# Mutating an antibody Fv against a Bacillus DUF370 protein

Target, a DUF370 domain-containing protein from an unclassified Bacillus: MYIHVGENIMVRADEMIVMLAKETVQASEQMQKLLEEKEEQIIDIANGPYKSIVFTESDIYLSPIATSTLKRQITELNNHALFI

Starting Fv: VH: QVQLLESGGKLVKPGGSLRLSCAASGFDLDNGKYIWIRQAPGKGLEWISYIWQGIGRKIYADSLMGRFTISRDNAKNSLYLQMNSLRTEDTAVYYCARKPFRVRRPNEEDPRPYHWGQGTLVTVSS VL: DIVMTQSPLSLPVTPGEPASISCRSSQSLKKFRGYSRLEWYLQKPGQSPQLLIYLDKIRASGVPDRFSGSGSGTDFTLKISRVEAEDAGVYYCMQRQSSPPTFGGGTKVEIK

A model of the two together, with the target as the first chain:
């Protein structure tokens, strides 16, 4: 199962660790330090304003898609799978 | 044309304040990293501050003792360096630059310039 | 703070010959996904500094392939395979692993 995170980039739902809103990161010095430590894993796919940060097992995405929209994709995929 | 342009350097007395500007032209300030570096006359480079625009991370050299502050103005597409309690050792040419960062796609190099502008001279003297 | 020490302080070079500049850090620079957070800058006479190499060995956009970076741990090297007249200037290394980032003292490359 895959989640669309922007720029036609798909992430496996089972590889996602956490999704954070931009505002959560901007309010947390601890999260900012963590992102700085993991800088080489970060890919800015928003190409401008971003809404969420998506942590996966391999990479961290700055996504133009809000966390609510990403969560809705997961919910919709699970619902579709139940109707096979 | 894509560039960063520094301005606002002038002669200031010790203890005074000054605000430097770093204006982006040809692109909007993005989620990238921006630095301020200075060079005293006849000396080497000194890193002074950094902002990671997208995540709000700001770092300052310890030697500045909290006297300098980075801010941004998205409406003017600019970063600022507010300098307070200036000392004679702050006399330098100040440069602003954008640091390379992975953007768009995995393994795609950031094509934006990281050449520094001509700099702006701050002179702190009685 | 991590102290960066460059050698030599001055390097006269004949055009067309190779050049090598050393940069040593007071603490080991760790690898992050195979790369150390070490950068090389060139300041040509009368000009602003420019980035040559980042992540110890990745050439910045527009930098000729005669420039290469290598090294690990505490010892890093910038090599110029065939020096050209336009390569004259002061070369600086900088670490950005630890806050604050710190520059080396510089190596002046002069064309004989």
């Amino acid at each position: 199962m895959y989640i669309h995170v922007g720029e036609n980039i798909m992430v496996r739902a089972d590889e996602m660790i956490v999704m954070l809103a931009k505002e959560t990161v901007q309010a947390s010095e601890q999260m900012q330090k963590l992102l700085e430590e993991k800088e080489e894993q970060i890919i800015d796919i928003a190409n401008g304003p971003y809404k969420s940060i998506v942590f996966t097992e391999s990479d961290i995405y700055l996504s133009p898609i809000a966390t609510s929209t990403l969560k809705r994709q997961i919910t919709e995929l699970n619902n579709h799978a139940l109707f096979i | 044309q894509v560039q960063l342009l520094e301005s606002g350097g002038k002669l200031v007395k010790p203890g005074g304040s000054l605000r430097l500007s770093c204006a982006a032209s040809g692109f909007d300030l993005d989620n990238g990293k921006y630095i301020w570096i200075r060079q005293a006359p006849g000396k080497g480079l000194e890193w002074i501050s950094y902002i990671w625009q997208g995540i709000g991370r700001k770092i300052y050299a310890d030697s500045l003792m909290g006297r300098f502050t980075i801010s941004r103005d998205n409406a003017k597409n600019s970063l600022y360096l507010q300098m307070n309690s200036l000392r004679t050792e702050d006399t330098a040419v100040y440069y602003c630059a954008r640091k390379p960062f992975r953007v768009r796609r995995p393994n795609e190099e950031d094509p934006r310039p990281y050449h520094w502008g001509q700099g702006t001279l701050v002179t702190v003297s009685s | 703070d991590i102290v960066m020490t460059q050698s030599p302080l001055s390097l006269p070079v004949t055009p067309g010959e190779p050049a090598s500049i050393s940069c040593r850090s007071s603490q080991s620079l760790k690898k992050f996904r195979g790369y150390s957070r070490l950068e090389w800058y060139l300041q040509k006479p009368g000009q602003s500094p420019q980035l040559l190499i980042y992540l110890d060995k990745i050439r910045a956009s527009g930098v000729p392939d005669r420039f290469s970076g290598s090294g690990s741990g505490t010892d890093f090297t910038l090599k110029i395979s065939r020096v050209e007249a336009e390569d004259a200037g002061v070369y600086y290394c900088m670490q950005r692993q630890s806050s604050p980032p710190t520059f080396g003292g510089g190596t002046k490359v002069e064309i004989k």

The target site combined an acid-rich helical surface (including Q26, Q32, L35, E36, E39 and E40), strands (including I42, I43, D44 and L62) and loop residues G48, Y50 and D59. Antibody residues carry H: or L: for heavy or light chain, numbered sequentially along each; unprefixed residues are the target's.

All structures and binding outcomes here were computed, not measured. Each trial was compared with the parent sequence, meaning the best design up to that point.

## Trial 1: L:L55F

Adding L:L55F was predicted to make binding no different, so it was not kept. The CDR-L2 leucine lay against E40, and phenylalanine reached E39 as well. Extra hydrophobic surface probably had little to offer two glutamates.

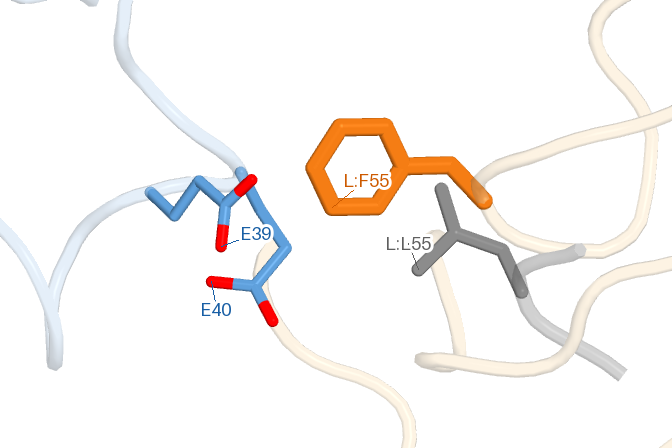
L:L55F near E39 and E40, with the old side chain gray, the new one orange and target residues blue. Dashes in these pictures mark polar contacts in a single prediction; the text counts only contacts that most of the models share.

## Trial 2: H:Q53S

H:Q53S yielded a binder modelled as equivalent to the parent sequence, which stayed. Glutamine and serine both only grazed Q26, so this CDR-H2 side chain apparently contributed little.

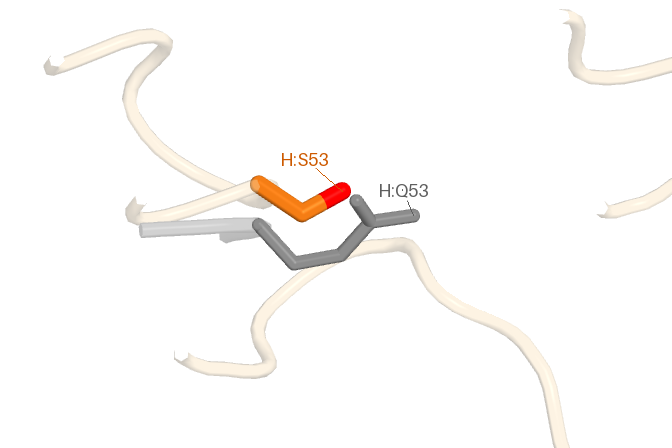
H:Q53S, with no target residue close enough to draw.

## Trial 3: H:I55S

H:I55S underperformed the parent sequence by a wide predicted margin and was dropped. In CDR-H2, isoleucine nestled against V25, Q32 and L35. Serine kept its contact and backbone hydrogen bond with Q32 but lost both hydrophobic partners, suggesting that this patch needed a larger nonpolar side chain.

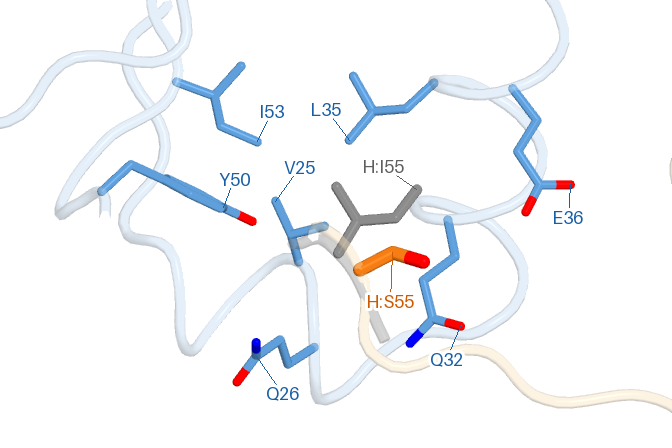
H:I55S among V25, Q32 and L35.

## Trial 4: H:G54V

H:G54V rendered the binder more potent in the prediction and became the parent sequence. The CDR-H2 glycine made backbone hydrogen bonds to Q26 and Y50. Valine preserved both and added side-chain contact with Y50 and L62, probably filling vacant hydrophobic space. H:Q53 also gained a backbone bond to Q26, although H:I55 lost its V25 contact and its bond to Q32.

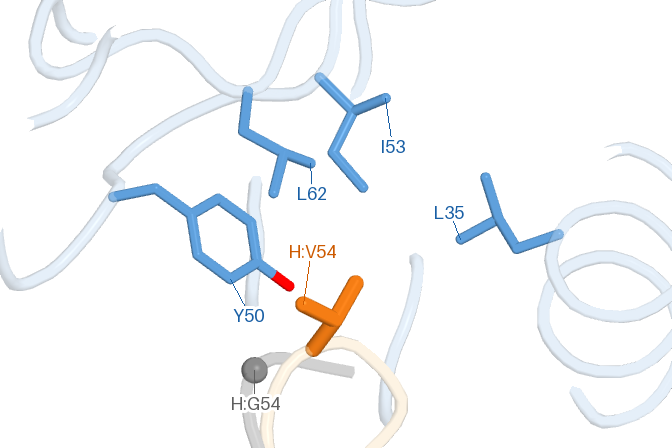
H:G54V beside L35, Y50, I53 and L62.

## Trial 5: H:N31R and L:F32Y

Adding H:N31R and L:F32Y was predicted to weaken binding, and neither was kept. The CDR-H1 asparagine hydrogen-bonded to D44 and the G48 backbone while touching L62; arginine merely brushed the area, despite its complementary charge to D44. The CDR-L1 tyrosine reached E40, where phenylalanine had no stable contact. Losing the asparagine's bonds was a plausible cause, though untested alone.

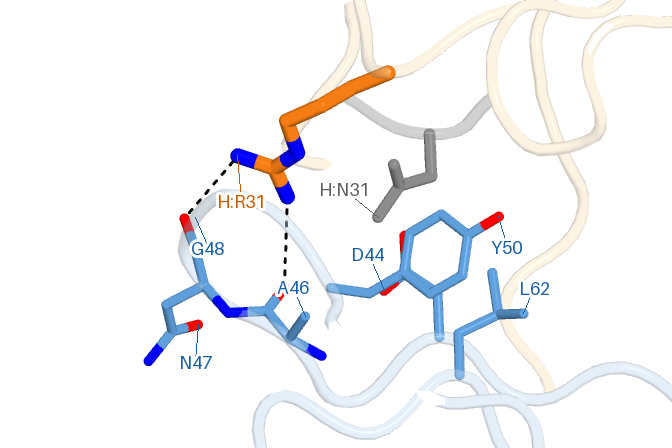
H:N31R near D44, A46, G48 and L62.

## Trial 6: H:N31S and H:R57Y

H:N31S with H:R57Y yielded a looser predicted binder and was discarded. Serine held none of the asparagine's contacts, perhaps being too short. In CDR-H2, tyrosine extended the arginine's Q32 contact to K33 and E36, but H:V54 lost L62. Either mutation could have been responsible.

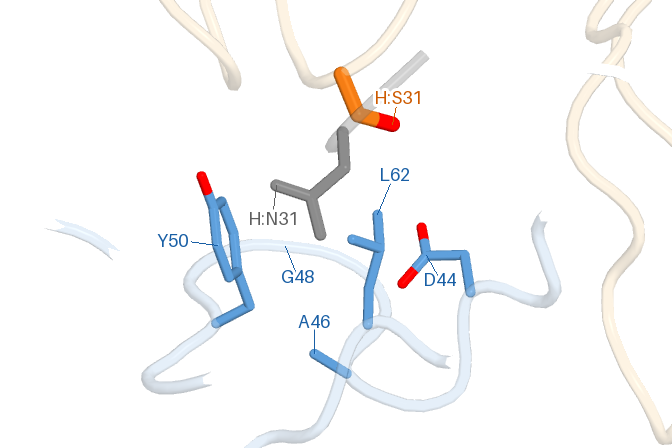
H:N31S near D44, G48 and L62.

## Trial 7: H:W52F

H:W52F fell short of the parent sequence in predicted binding and was not retained. The CDR-H2 tryptophan spanned L35, E36 and I42. Phenylalanine no longer reached I42, and H:I55 lost L35 and E36. The larger ring seemed necessary to bridge helix and strand.

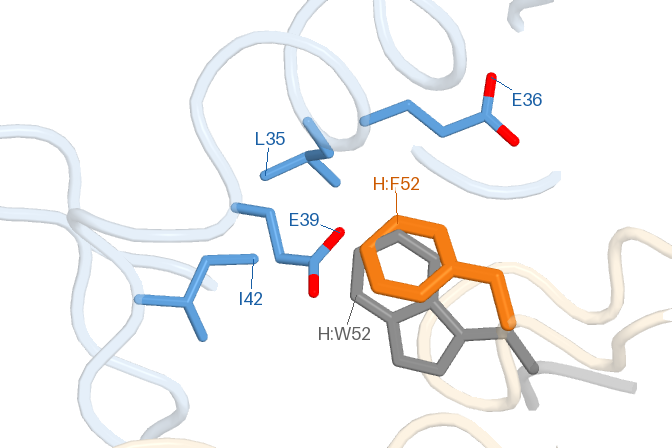
H:W52F against L35, E36, E39 and I42.

## Trial 8: H:I55W

H:I55W left the binder about equally potent in the model, so isoleucine stayed. Tryptophan retained Q32, L35 and E36, added V25 and I53, and hydrogen-bonded to E36. However, H:W52 lost L35 and H:R57 came near the like-charged K33, which may have cancelled the gains.

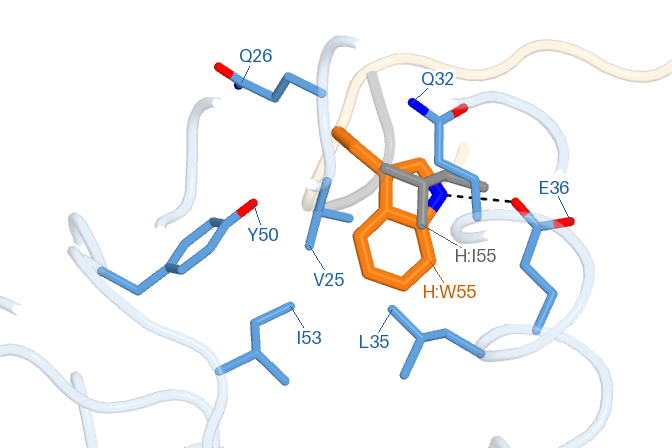
H:I55W among V25, Q32, L35, E36 and I53.

## Trial 9: H:I55F and L:L55P

Adding H:I55F and L:L55P was predicted to make binding much weaker, and both were dropped. Phenylalanine kept Q32 and L35 but lost E36, while proline gave up the leucine's E40 contact. Since tryptophan had fitted at H:55, bulk alone was an unlikely explanation. Proline may have distorted CDR-L2, but the effects were not separated.

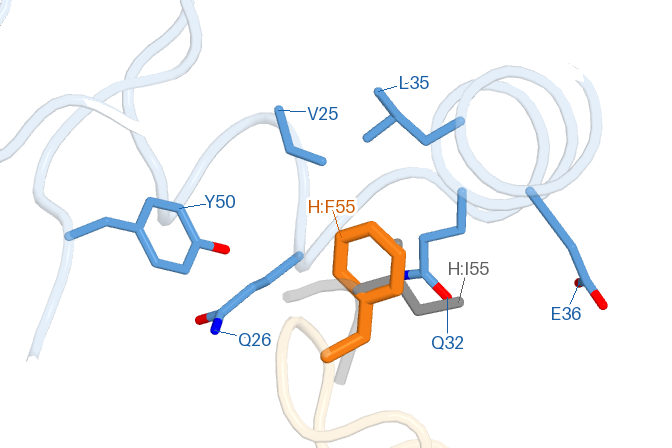
H:I55F near Q32, L35 and E36.

## Trial 10: H:N31G and H:R102P

H:N31G with H:R102P yielded a far looser modelled binder and was rejected. Glycine lost the contacts with D44, G48 and L62. In CDR-H3, proline lost the arginine's I43 contact and D59 salt bridge. Two attachment points vanished together, leaving their shares of the damage unknown.

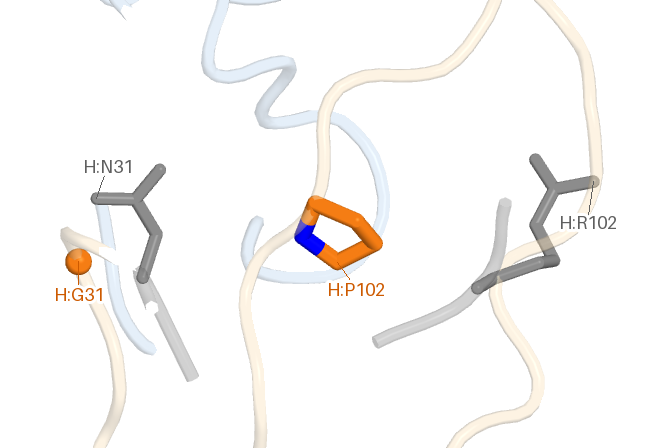
H:R102P and H:N31G, with the old binder laid onto the new pose and no target residue close enough to draw.

## Trial 11: H:R104M

H:R104M matched the parent sequence in predicted binding and was not adopted. Methionine preserved this CDR-H3 arginine's contact with I43 but not its salt bridge to D59. That charge pair appeared dispensable, perhaps because H:R102 also engaged D59.

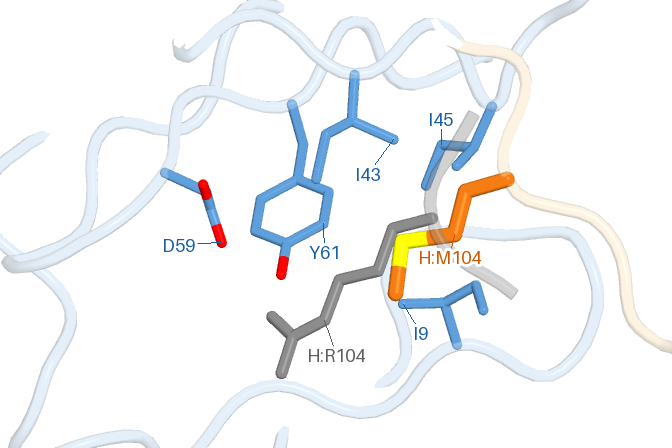
H:R104M near I43, D59 and Y61.

## Trial 12: H:F101P and L:R37Y

H:F101P with L:R37Y made the binder more potent by prediction, and the pair entered the parent sequence. Proline kept the phenylalanine's D44 contact but lost I42. Tyrosine still lay against E40, without the arginine's salt bridge or its bonds to the E36 and E37 backbone.

The direct losses did not explain the gain. CDR-H3 seemed to resettle: H:R102 left I43 and D59 and bonded to the E40 backbone, while H:P106 took up both. Proline may have favored that loop shape, but neither mutation was tested alone.

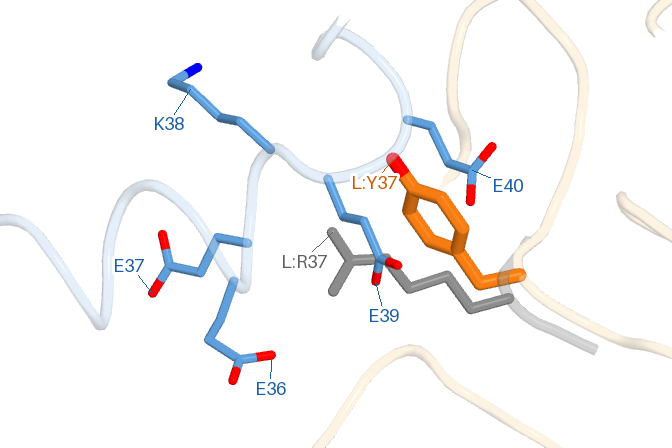
L:R37Y beside E36, E37 and E40.

## Trial 13: H:P106L

Adding H:P106L was predicted to leave binding essentially unchanged, so proline stayed. Leucine gave up I43 and D59 and only skimmed E40, suggesting that these CDR-H3 contacts were not essential.

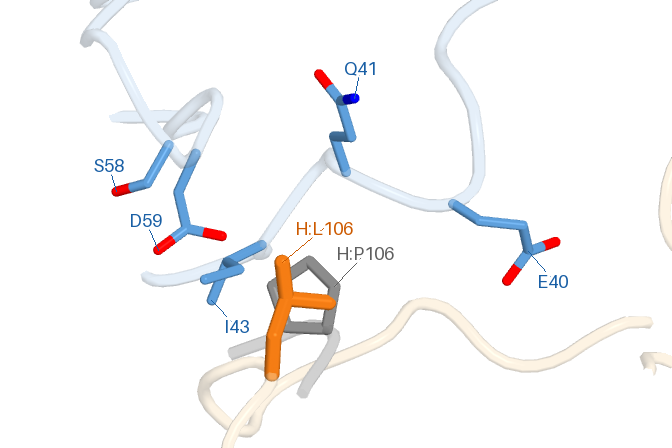
H:P106L near E40, I43 and D59.

## Trial 14: H:V54I and H:R105Y

H:V54I with H:R105Y yielded a binder computed to be on a par with the parent sequence, which remained. Isoleucine kept both backbone bonds and L62 but lost side-chain contact with Y50. The CDR-H3 tyrosine traded the arginine's I43 contact and D59 salt bridge for I9. Both seemed tolerated, though opposing effects could have cancelled.

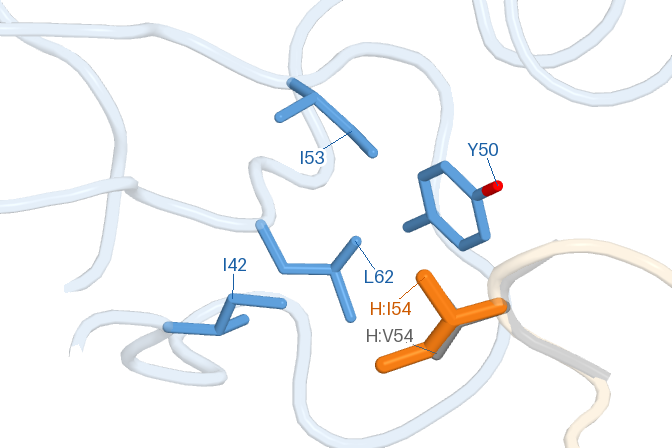
H:V54I near I42, Y50, I53 and L62.

## Trial 15: H:W52N and H:R104W

H:W52N with H:R104W greatly underperformed the parent sequence in the prediction and was dropped. The complex could not be modelled reliably, so the new contacts were unknown. H:W52 had covered L35, E36, E39 and I42, whereas H:R104 by then only grazed I43. Given trial 7, removing H:W52 was the likelier cause, though the new tryptophan may have contributed.

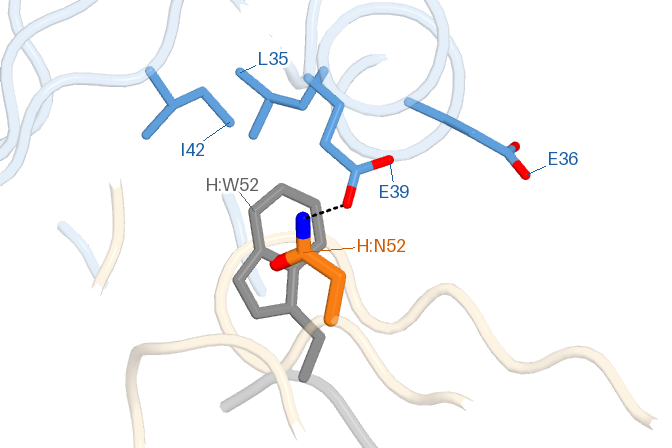
H:W52N with L35, E36, E39 and I42.

## Trial 16: H:V103I

H:V103I left predicted potency about the same and was not kept. Both side chains sat at the fringe of I43 and D44, so an extra methyl group in CDR-H3 found little to grip.

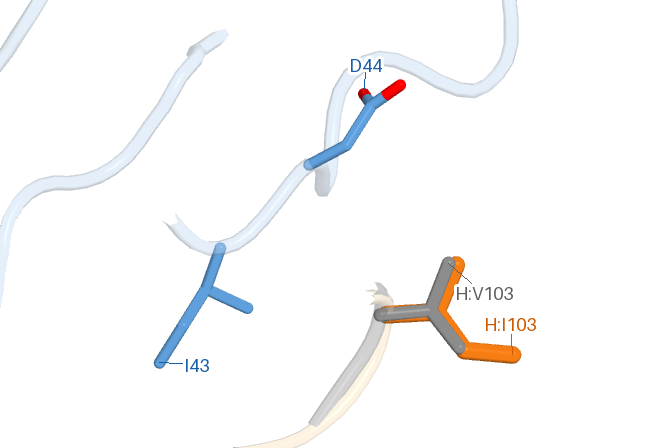
H:V103I near I43 and D44.

## Trial 17: L:R96P

Adding L:R96P was predicted to make no real difference to binding, and arginine stayed. Proline lost the CDR-L3 salt bridge to E40 and made no lasting contact. H:R102 also paired with E40 in the parent sequence, possibly making this bridge redundant.

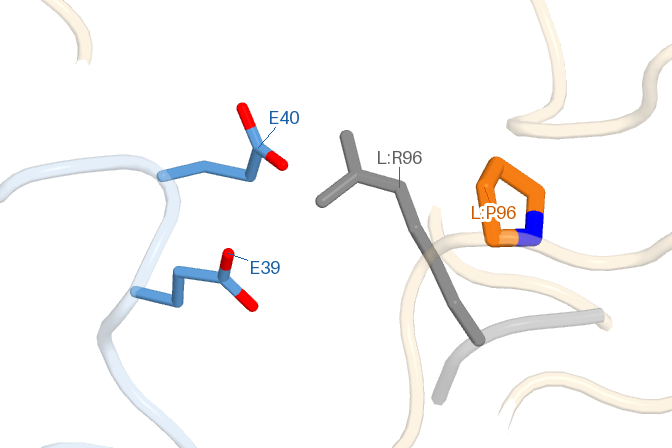
L:R96P near E39 and E40.

## The final design

The best design carried H:G54V, H:F101P and L:R37Y. It was predicted to bind far better than the starting Fv, with moderate confidence in the modelled interface.

Final sequence: VH: QVQLLESGGKLVKPGGSLRLSCAASGFDLDNGKYIWIRQAPGKGLEWISYIWQVIGRKIYADSLMGRFTISRDNAKNSLYLQMNSLRTEDTAVYYCARKPPRVRRPNEEDPRPYHWGQGTLVTVSS VL: DIVMTQSPLSLPVTPGEPASISCRSSQSLKKFRGYSYLEWYLQKPGQSPQLLIYLDKIRASGVPDRFSGSGSGTDFTLKISRVEAEDAGVYYCMQRQSSPPTFGGGTKVEIK

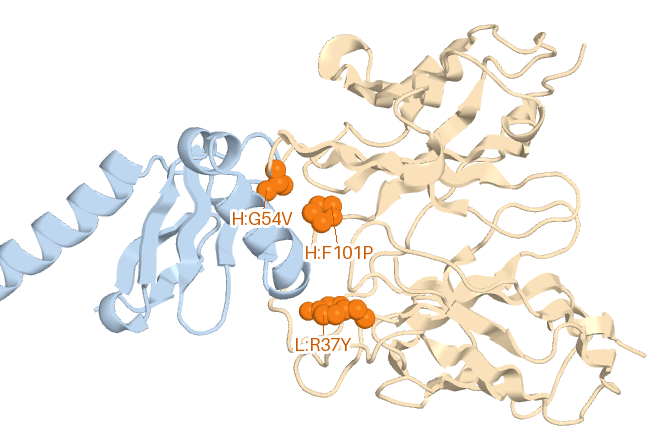
The whole final complex, with the target pale blue, the binder pale orange and side chains differing from the start as orange spheres.

## What this target wants from a binder

The predictions favored a hydrophobic CDR-H2 core: tryptophan at H:52 spanning L35 to I42, a branched residue such as valine at H:54 against Y50 and L62, and isoleucine or tryptophan at H:55 over Q32 and L35. They also favored asparagine at H:31, bonding to D44 and G48, although its replacements always came with a second mutation. H:P101 and L:Y37 were favored as a pair.

Around the acidic residues, H:K33 paired with E39 and H:R102 bonded to E40 and the D44 backbone. Yet salt bridges from H:R104, H:R105 and L:R96 appeared expendable, and enlarging peripheral side chains such as L:L55 or H:V103 brought no predicted gain. The models argued chiefly against shrinking H:W52 or making H:55 small and polar, and more tentatively against replacing H:N31 or putting proline at H:102 or L:55.